Target, a CFEM domain-containing protein from Bipolaris: MHFTSIATLFSVLAAANAQLTFNITRASAPGNMAKYRCLNNNKLKGWLPSCIYECQVQASMLDGCAAEDFACHCVNHYKYSKKLIEPCTVPPGLGGTGHCTVNDLYNARPVIDEMCNFYNATIYKSYEGCPQRLSRTVTYGIIMNEGVVITQ

Starting binder, a 121-residue nanobody (VHH): QVQLVETGGGLVQPGGSLRLSCTASGYIFRFAWLNWVRQAPGKGLEWLSGIFQEDGETYYVDSVKGRFTISRDNAKNTLYLQMNSLQPDDTAVYFCARGPFPGSESYFAYWGQGTQVTVSS

Predicted starting complex, target first:
């Protein structure tokens, strides 16, 4: 499961009901707080290929989270990404039901992965004072360095 | 490239049970939701239940929760709907469908032909 360099830090920043995993160095990259502040569907679609737009919006309404609560969506990144967005975007030849090209998928996956790494680390810090509805199902995270991951 | 065929419909008395099957031909898609939808006479489509093919996670509309059970057998490429405690208002054509989501039947790309279920005394 896990090995070695359990690192250094703790989840005080991510006060929630369960453990999340993230890489704190990548999550803390300069500019991320501003980038992800008050993230909503309109802002996110500016970072994604157009073939993903409707799929992402639909996934955000189906995973049990408030639609624009990305801290919540990213609690179960696997469900949000692999069970809702990808079935809608991956073409039939690759096992899905969508119409995105391989290049679209290549460009979109890192966007979603880094977004969820950020939200797993910061939870609702980027949402302070924001207008969107938050579903409050977020868990806490264990801070990981160097790519060592502990999940629960 | 995917074909879906439902079987197991029929006439049943109120309180009875039926098990519907839906056999897919073609590849098993790991990244697809398998769904049951029904259409009562003169009505629109009503989504009932969905299951994610890879890991078996399920969802149900509230009106059938506890009475209907969705399942699948990936080795047989077959989706099932076990229907218990059937009532006359369960009378409909039942479809299996494959799509990107549990629910949201406007997105379903692959549909079976439907099987009739009639609940009457």
């Amino acid at each position: 499961m896990h090995f070695t360099s359990i690192a250094t830090l703790f989840s005080v920043l991510a006060a929630a009901n369960a453990q999340l995993t993230f890489n704190i160095t990548r999550a803390s990259a300069p500019g991320n707080m501003a980038k992800y502040r008050c993230l909503n569907n309109n802002k996110l679609k500016g970072w994604l290929p157009s073939c993903i737009y409707e799929c992402q919006v639909q996934a955000s309404m189906l995973d049990g989270c408030a639609a624009e609560d990305f801290a919540c969506h990213c609690v179960n990144h696997y469900k949000y990404s692999k069970k809702l967005i990808e079935p809608c975007t991956v073409p039939p030849g690759l096992g899905g039901t969508g119409h995105c090209t391989v290049n679209d998928l290549y460009n979109a996956r890192p966007v979603i992965d880094e977004m969820c790494n950020f939200y797993n680390a910061t939870i609702y810090k980027s949402y302070e004072g924001c207008p969107q509805r938050l579903s409050r199902t977020v868990t806490y995270g264990i801070i990981m360095n160097e790519g060592v991951v502990i999940t629960q | 490239q995917v074909q879906l065929v439902e079987t197991g419909g029929g006439l049943v008395q109120p309180g009875g049970s039926l098990r519907l099957s839906c056999t897919a031909s073609g590849y098993i898609f790991r990244f697809a939701w398998l769904n049951w939808v029904r259409q009562a006479p003169g009505k629109g489509l009503e989504w009932l239940s969905g299951i994610f093919q890879e890991d078996g996670e399920t969802y149900y509309v509230d009106s059938v929760k506890g009475r209907f059970t969705i399942s699948r057998d990936n080795a047989k490429n077959t989706l099932y709907l076990q229907m218990n405690s059937l009532q006359p208002d369960d009378t409909a054509v039942y479809f299996c469908a494959r799509g990107p989501f549990p629910g949201s039947e406007s997105y379903f790309a692959y549909w079976g032909q439907g099987t009739q279920v009639t609940v009457s005394s």

The site comprised a largely helical surface of the target, including Leu62 and the stretch from Tyr78 to Cys88, and the adjoining loop from Pro92 to Thr97. In the starting complex, the binder's CDR1 loop reached that target loop, CDR2 faced target Lys79 and Lys83, and CDR3 lay against target Gln58, Leu62, Leu84, Pro87 and Cys88. Residues are numbered sequentially along each chain, not by an antibody scheme.

All structures and binding outcomes reported here were computed rather than measured. Each variant was made from the current lead, initially the starting binder, and its swaps were carried forward only if it ranked higher.

Swapping the binder's phenylalanine 31 to threonine decreased its predicted affinity for the target. Phe31, in CDR1, had rested against target Pro87 and Gly95. The smaller, more polar threonine may have supplied too little nonpolar surface there, but the variant could not be placed reliably, so its contacts were unknown.

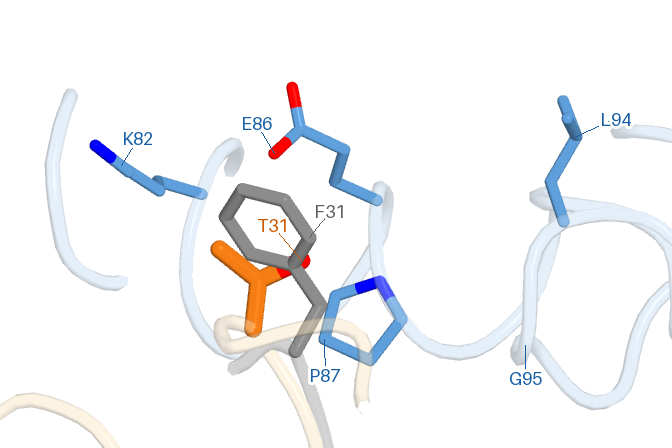
Phenylalanine 31 to threonine, with the old side chain in gray, the new one in orange, and target Lys82, Glu86, Pro87, Leu94 and Gly95 in blue. The close-ups each come from a single predicted structure, whose polar contacts are dashed; the text goes by what most predictions agree on, which may be fewer bonds.

The glutamate 54 to leucine variant was set against the current lead, and its computed binding was inferior. The binder's Glu54, in CDR2, had only grazed target Tyr78, and the variant's position was uncertain. That light contact explained little, although an acidic side chain plausibly suited the nearby target lysines better than a hydrocarbon did.

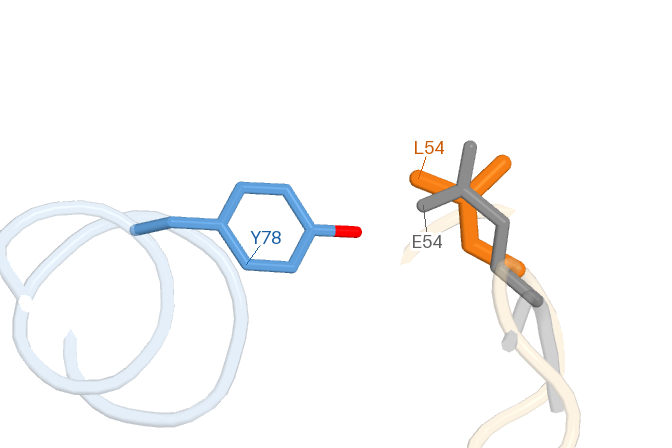
Binder glutamate 54 to leucine, beside target Tyr78.

Together, phenylalanine 29 to serine and aspartate 55 to tryptophan rendered the binder less sticky toward the target in the prediction. Phe29 in CDR1 had touched target Pro92, and Asp55 in CDR2 had formed a salt bridge with target Lys83. No dependable binding geometry emerged. Tryptophan cannot form that charge pair, but neither swap could be blamed individually.

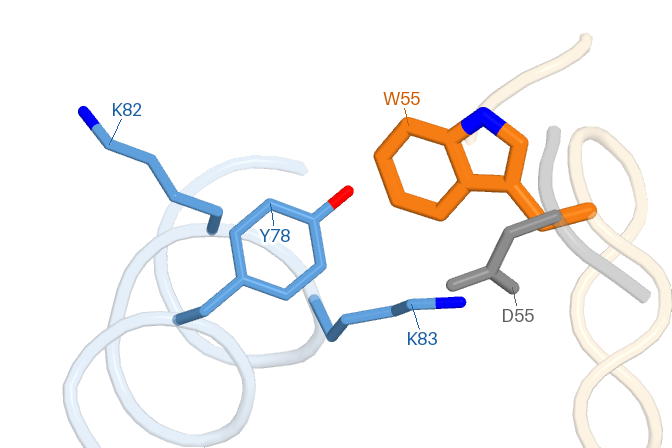
Aspartate 55 to tryptophan, with target Tyr78, Lys82 and Lys83.

The isoleucine 28 to threonine variant was predicted to gain affinity and became the current lead. Neither side chain at this CDR1 position made a persistent contact with the target, so the contacts did not account for the gain.

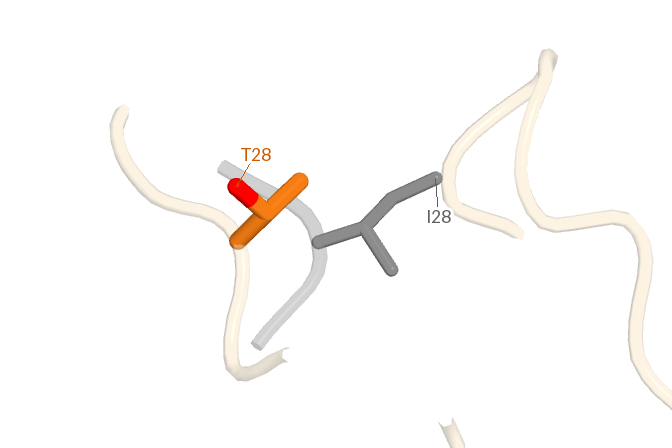
Isoleucine 28 to threonine, with no target residue near enough to be drawn.

Swapping phenylalanine 29 to serine along with tyrosine 107 to arginine increased the modelled affinity, and both swaps were carried forward. Phe29 had by then lain against target Thr97, whereas Ser29 formed a backbone-to-backbone hydrogen bond with target Gly95. The binder's Tyr27 moved from target Pro92 to Leu94 and Gly95, and its Phe31 left target Gly95 for Glu86. In CDR3, Tyr107 had hydrogen-bonded to target Glu54 and Gln58, while Arg107 only brushed target Gln58, Cys88 and His99. A smaller residue 29 may have let CDR1 settle against the glycine-rich loop, although this variant did not separate the two effects.

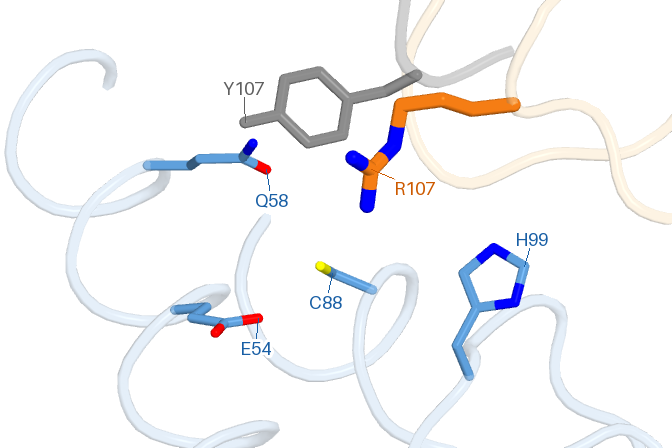
Tyrosine 107 to arginine, with target Glu54, Gln58, Cys88 and His99.

A variant combining phenylalanine 31 to asparagine with proline 100 to aspartate was far inferior to the current lead in predicted binding. Asn31 kept the contacts with target Lys82 and Glu86 and added a hydrogen bond to the latter. In CDR3, Pro100 had met target Pro87 and Cys88, but Asp100 retained only Cys88. The binder shifted, losing the Ser29 bond to target Gly95 while its Tyr110 bonded to the backbone of target Pro92. Placing a charge against a nonpolar patch may have cost more than the new hydrogen bonds returned.

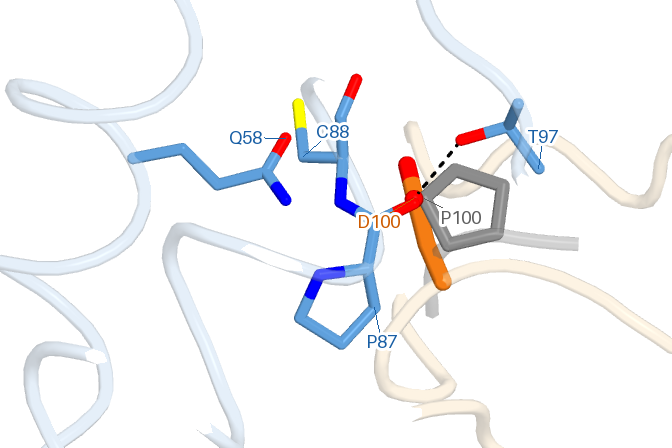
Proline 100 to aspartate, with target Gln58, Pro87, Cys88 and Thr97.

Threonine 28 to tyrosine and phenylalanine 31 to valine made the modelled binder stickier, and this variant became the current lead. Tyr28, like Thr28, only skimmed target Gly95. Val31 preserved the packing against target Lys82 and Glu86 and added Pro87, while the binder's Glu54 gained a salt bridge to target Lys82. The compact, nonpolar valine may have fitted the helix more closely and made room for that pairing, but the credit could not be divided between the swaps.

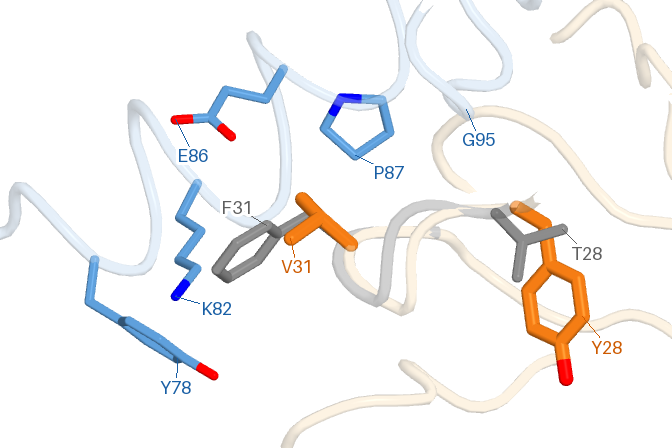
Phenylalanine 31 to valine and threonine 28 to tyrosine, with target Tyr78, Lys82, Glu86, Pro87 and Gly95.

The variant carrying tyrosine 59 to aspartate and arginine 98 to serine was predicted to lose a great deal of affinity. In CDR2, Asp59 gave up a faint contact with target Lys79; in CDR3, Ser98 remained as marginally in touch with target Thr97 as Arg98 had been. Elsewhere, the binder's Tyr27 and Ser29 lost their packing and hydrogen bond at target Gly95, and its Val31 traded target Lys82 for Gly95. The damage therefore seemed indirect, perhaps through a change in how the loops sat.

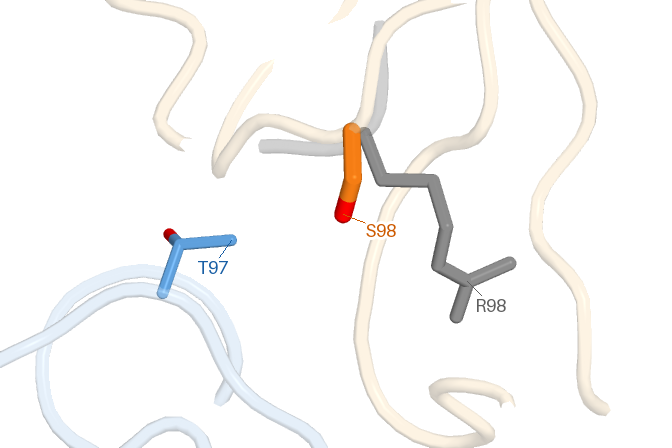
Arginine 98 to serine, beside target Thr97.

Swapping phenylalanine 52 to tryptophan and glycine 99 to leucine sharply decreased the computed affinity. Phe52 in CDR2 had leaned on target Lys83, and Gly99 in CDR3 had just reached target Pro87 and Thr97. Both swaps added bulk, so crowding was a plausible cause, but the variant's placement was too uncertain to confirm it.

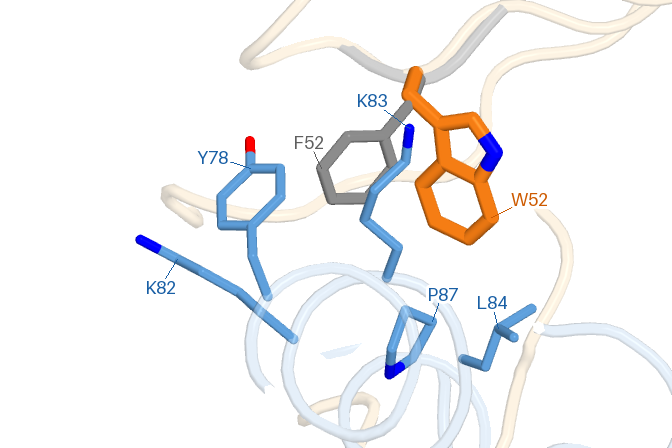
Phenylalanine 52 to tryptophan, with the variant laid onto the earlier design's pose beside target Tyr78, Lys82, Lys83, Leu84 and Pro87.

When a variant with arginine 98 to tyrosine and tyrosine 110 to tryptophan was compared with the current lead, its predicted binding was much poorer. Both CDR3 residues had been peripheral, Arg98 near target Thr97 and Tyr110 near target Pro92 and Gly96. No trustworthy arrangement of the new complex was obtained, and those slight contacts did not explain so large a loss.

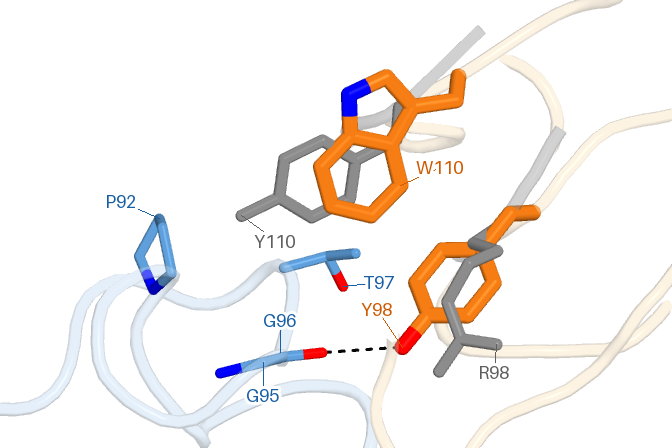
Arginine 98 to tyrosine and tyrosine 110 to tryptophan, with target Pro92, Gly95, Gly96 and Thr97.

Returning arginine 107 to tyrosine left the binder far less sticky in the prediction. Arg107 had held no stable target contact in the current lead, and Tyr107 merely grazed target Gln58. The binder's Phe101 picked up target Gln58 and Cys88, while its Asp55 lost packing against target Lys83. This single swap showed that arginine was favored in this background, possibly for its charge or its influence on CDR3 shape.

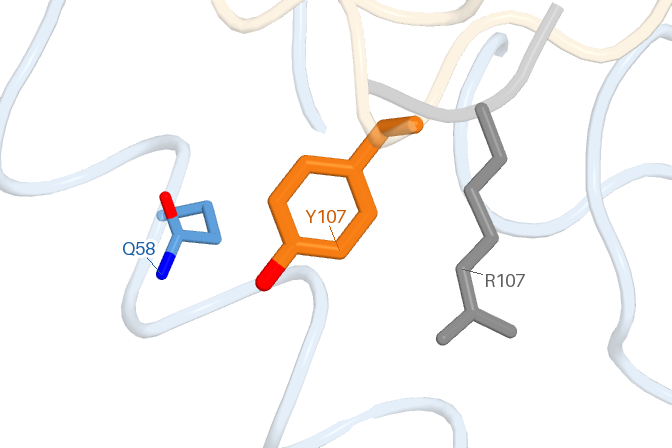
Arginine 107 to tyrosine, beside target Gln58.

The variant with alanine 32 to valine and phenylalanine 101 to glutamate suffered a large loss of modelled affinity. Ala32 in CDR1 had scarcely met target Thr97, but Phe101 in CDR3 had covered target Leu62 and Leu84. A carboxylate is a poor partner for two leucines, which made Glu101 the likelier cause, though it was not tested alone and the variant could not be positioned with confidence.

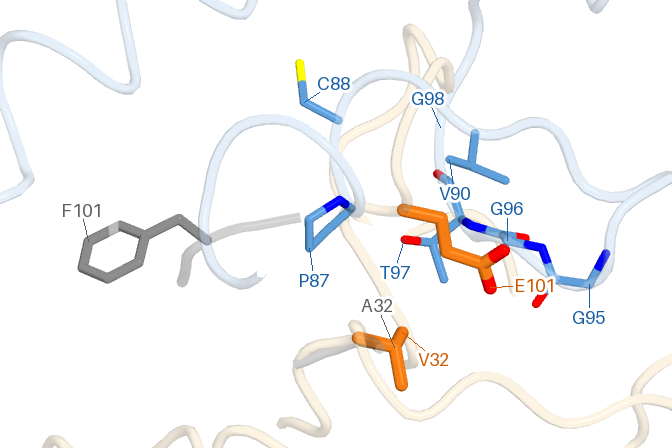
Phenylalanine 101 to glutamate and alanine 32 to valine, with the variant laid onto the earlier design's pose near target Pro87, Cys88, Val90 and Gly95 to Gly98.

Swapping valine 31 to tyrosine and proline 100 to glutamate greatly decreased the predicted affinity. Of valine's target partners, Lys82, Glu86 and Pro87, Tyr31 kept only Glu86. Glu100 replaced proline's packing against target Pro87 and Cys88 with glancing contacts at Pro87 and Gly95. The salt bridge from binder Glu54 to target Lys82 also disappeared. Bulk at 31, charge at 100 or both may have loosened the fit along the helix.

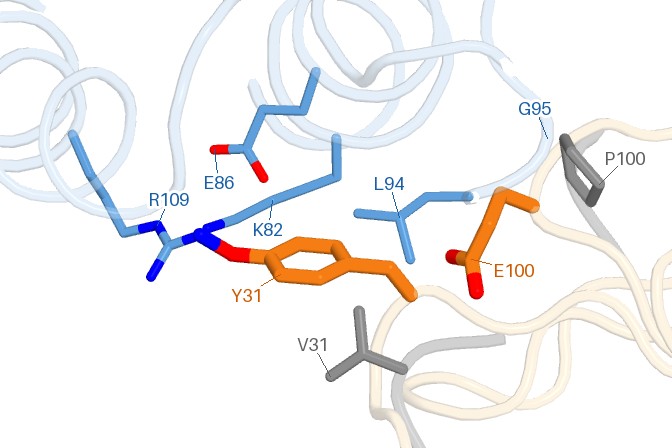
Valine 31 to tyrosine and proline 100 to glutamate, with the old binder laid onto the new pose near target Lys82, Glu86, Leu94, Gly95 and Arg109.

Set against the current lead, the serine 104 to lysine variant was inferior in computed binding. Ser104 in CDR3 had made no lasting target contact, whereas Lys104 hydrogen-bonded to target Gln58, and the binder's Phe101 gained target Gln58 and Cys88. The added contacts left the decline unexplained.

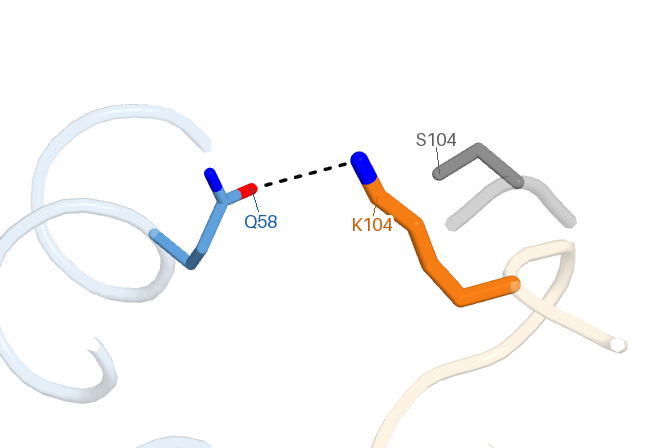
Serine 104 to lysine, beside target Gln58.

Alanine 32 to arginine, paired with arginine 98 to leucine, rendered the modelled binder much less sticky. Both original residues had sat at the fringe of target Thr97, and the variant had no well-defined placement. A long, charged side chain may not have fitted at 32, or Arg98 may have been supporting CDR3; the result could not distinguish these possibilities.

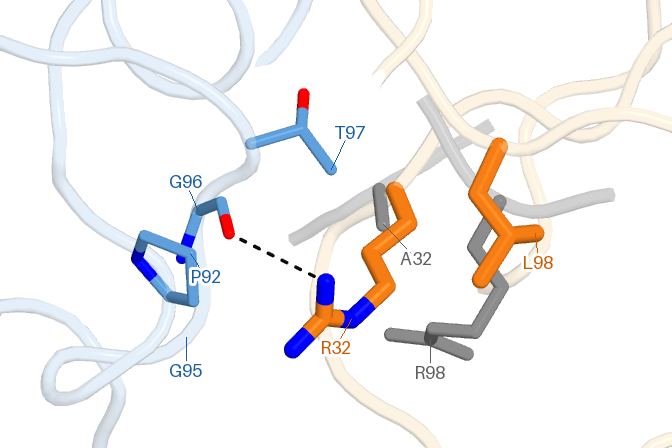
Alanine 32 to arginine and arginine 98 to leucine, with target Pro92, Gly95, Gly96 and Thr97.

The serine 29 to phenylalanine variant was predicted to lose affinity by a wide margin. Ser29 had nestled against target Gly95 and hydrogen-bonded to it, whereas Phe29 hardly reached it. The binder's Tyr27 also lost target Leu94 and Gly95, and its Val31 lost target Lys82. Because the hydrogen bond joined two backbones, serine's advantage probably lay in being small enough to permit a close approach.

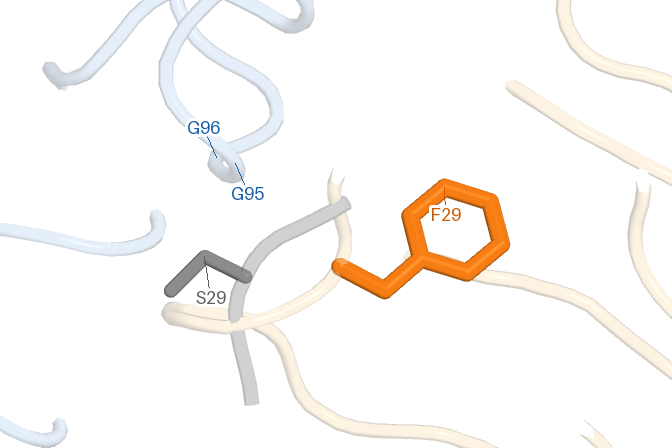
Serine 29 to phenylalanine, with target Gly95 and Gly96.

Swapping tyrosine 28 to threonine and phenylalanine 52 to tryptophan strongly decreased the expected affinity. Thr28 lost the faint touch on target Gly95, Trp52 added target Pro87 to the existing Lys83 contact, and binder Arg107 formed a salt bridge with target Glu54. However, the binder's Tyr27 came away from target Leu94 and Gly95, and the Ser29 backbone bond broke. The weakened CDR1 contacts may have outweighed the additions, whichever swap was responsible.

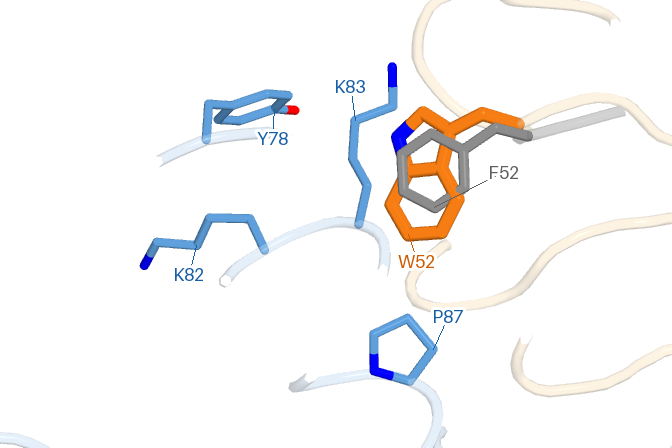
Phenylalanine 52 to tryptophan, with target Tyr78, Lys82, Lys83 and Pro87.

The variant with tyrosine 59 to aspartate alone was inferior to the current lead in predicted binding. The light contact with target Lys79 vanished, binder Asp55 lost its packing against target Lys83, and binder Tyr110 gained target Thr97. An acid near a lysine thus did not guarantee a salt bridge. The decline was smaller than when arginine 98 to serine accompanied this swap, suggesting that Arg98 mattered in its own right.

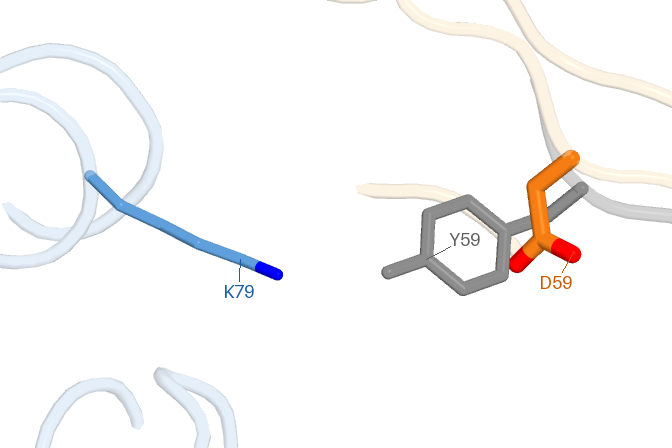
Tyrosine 59 to aspartate, beside target Lys79.

The best design overall carried isoleucine 28 to tyrosine, phenylalanine 29 to serine, phenylalanine 31 to valine and tyrosine 107 to arginine: QVQLVETGGGLVQPGGSLRLSCTASGYYSRVAWLNWVRQAPGKGLEWLSGIFQEDGETYYVDSVKGRFTISRDNAKNTLYLQMNSLQPDDTAVYFCARGPFPGSESRFAYWGQGTQVTVSS

Its predicted binding was far better than that of the starting binder, and its interface was modelled with moderate confidence.

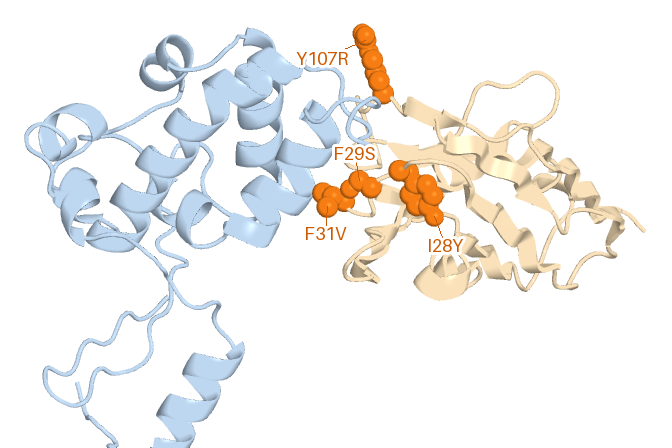
The whole final complex, with the target in pale blue, the binder in pale orange and the side chains that differ from the start as orange spheres.

Overall, the predictions favored a binder that engaged three parts of this target. At the glycine-rich loop, they favored a small residue at binder position 29, its backbone bonded to target Gly95, with the aromatic Tyr27 against target Leu94 and Gly95. Along the lysine-bearing helix, the best design used acids, pairing its Glu54 with target Lys82 and its Asp55 and Glu57 with target Lys83. Its Trp33 and Phe52 also lay against that lysine, Trp33 bonding to the backbone, and the compact Val31 fitted against target Lys82, Glu86 and Pro87. The nonpolar patch took nonpolar partners, with binder Pro100 on target Pro87 and Cys88 and binder Phe101 on target Leu62 and Leu84.

The predictions also favored keeping the binder's Arg107, Tyr59, Ser104 and probably Arg98, despite their sparse contacts. They disfavored phenylalanine at 29 and leucine at 54 and, on the weaker evidence of paired swaps, acids at 100 or 101 and added bulk at 32, 52, 55 or 99. New contacts elsewhere never made up, in predicted binding, for pulling the binder's Tyr27 and Ser29 away from the target loop.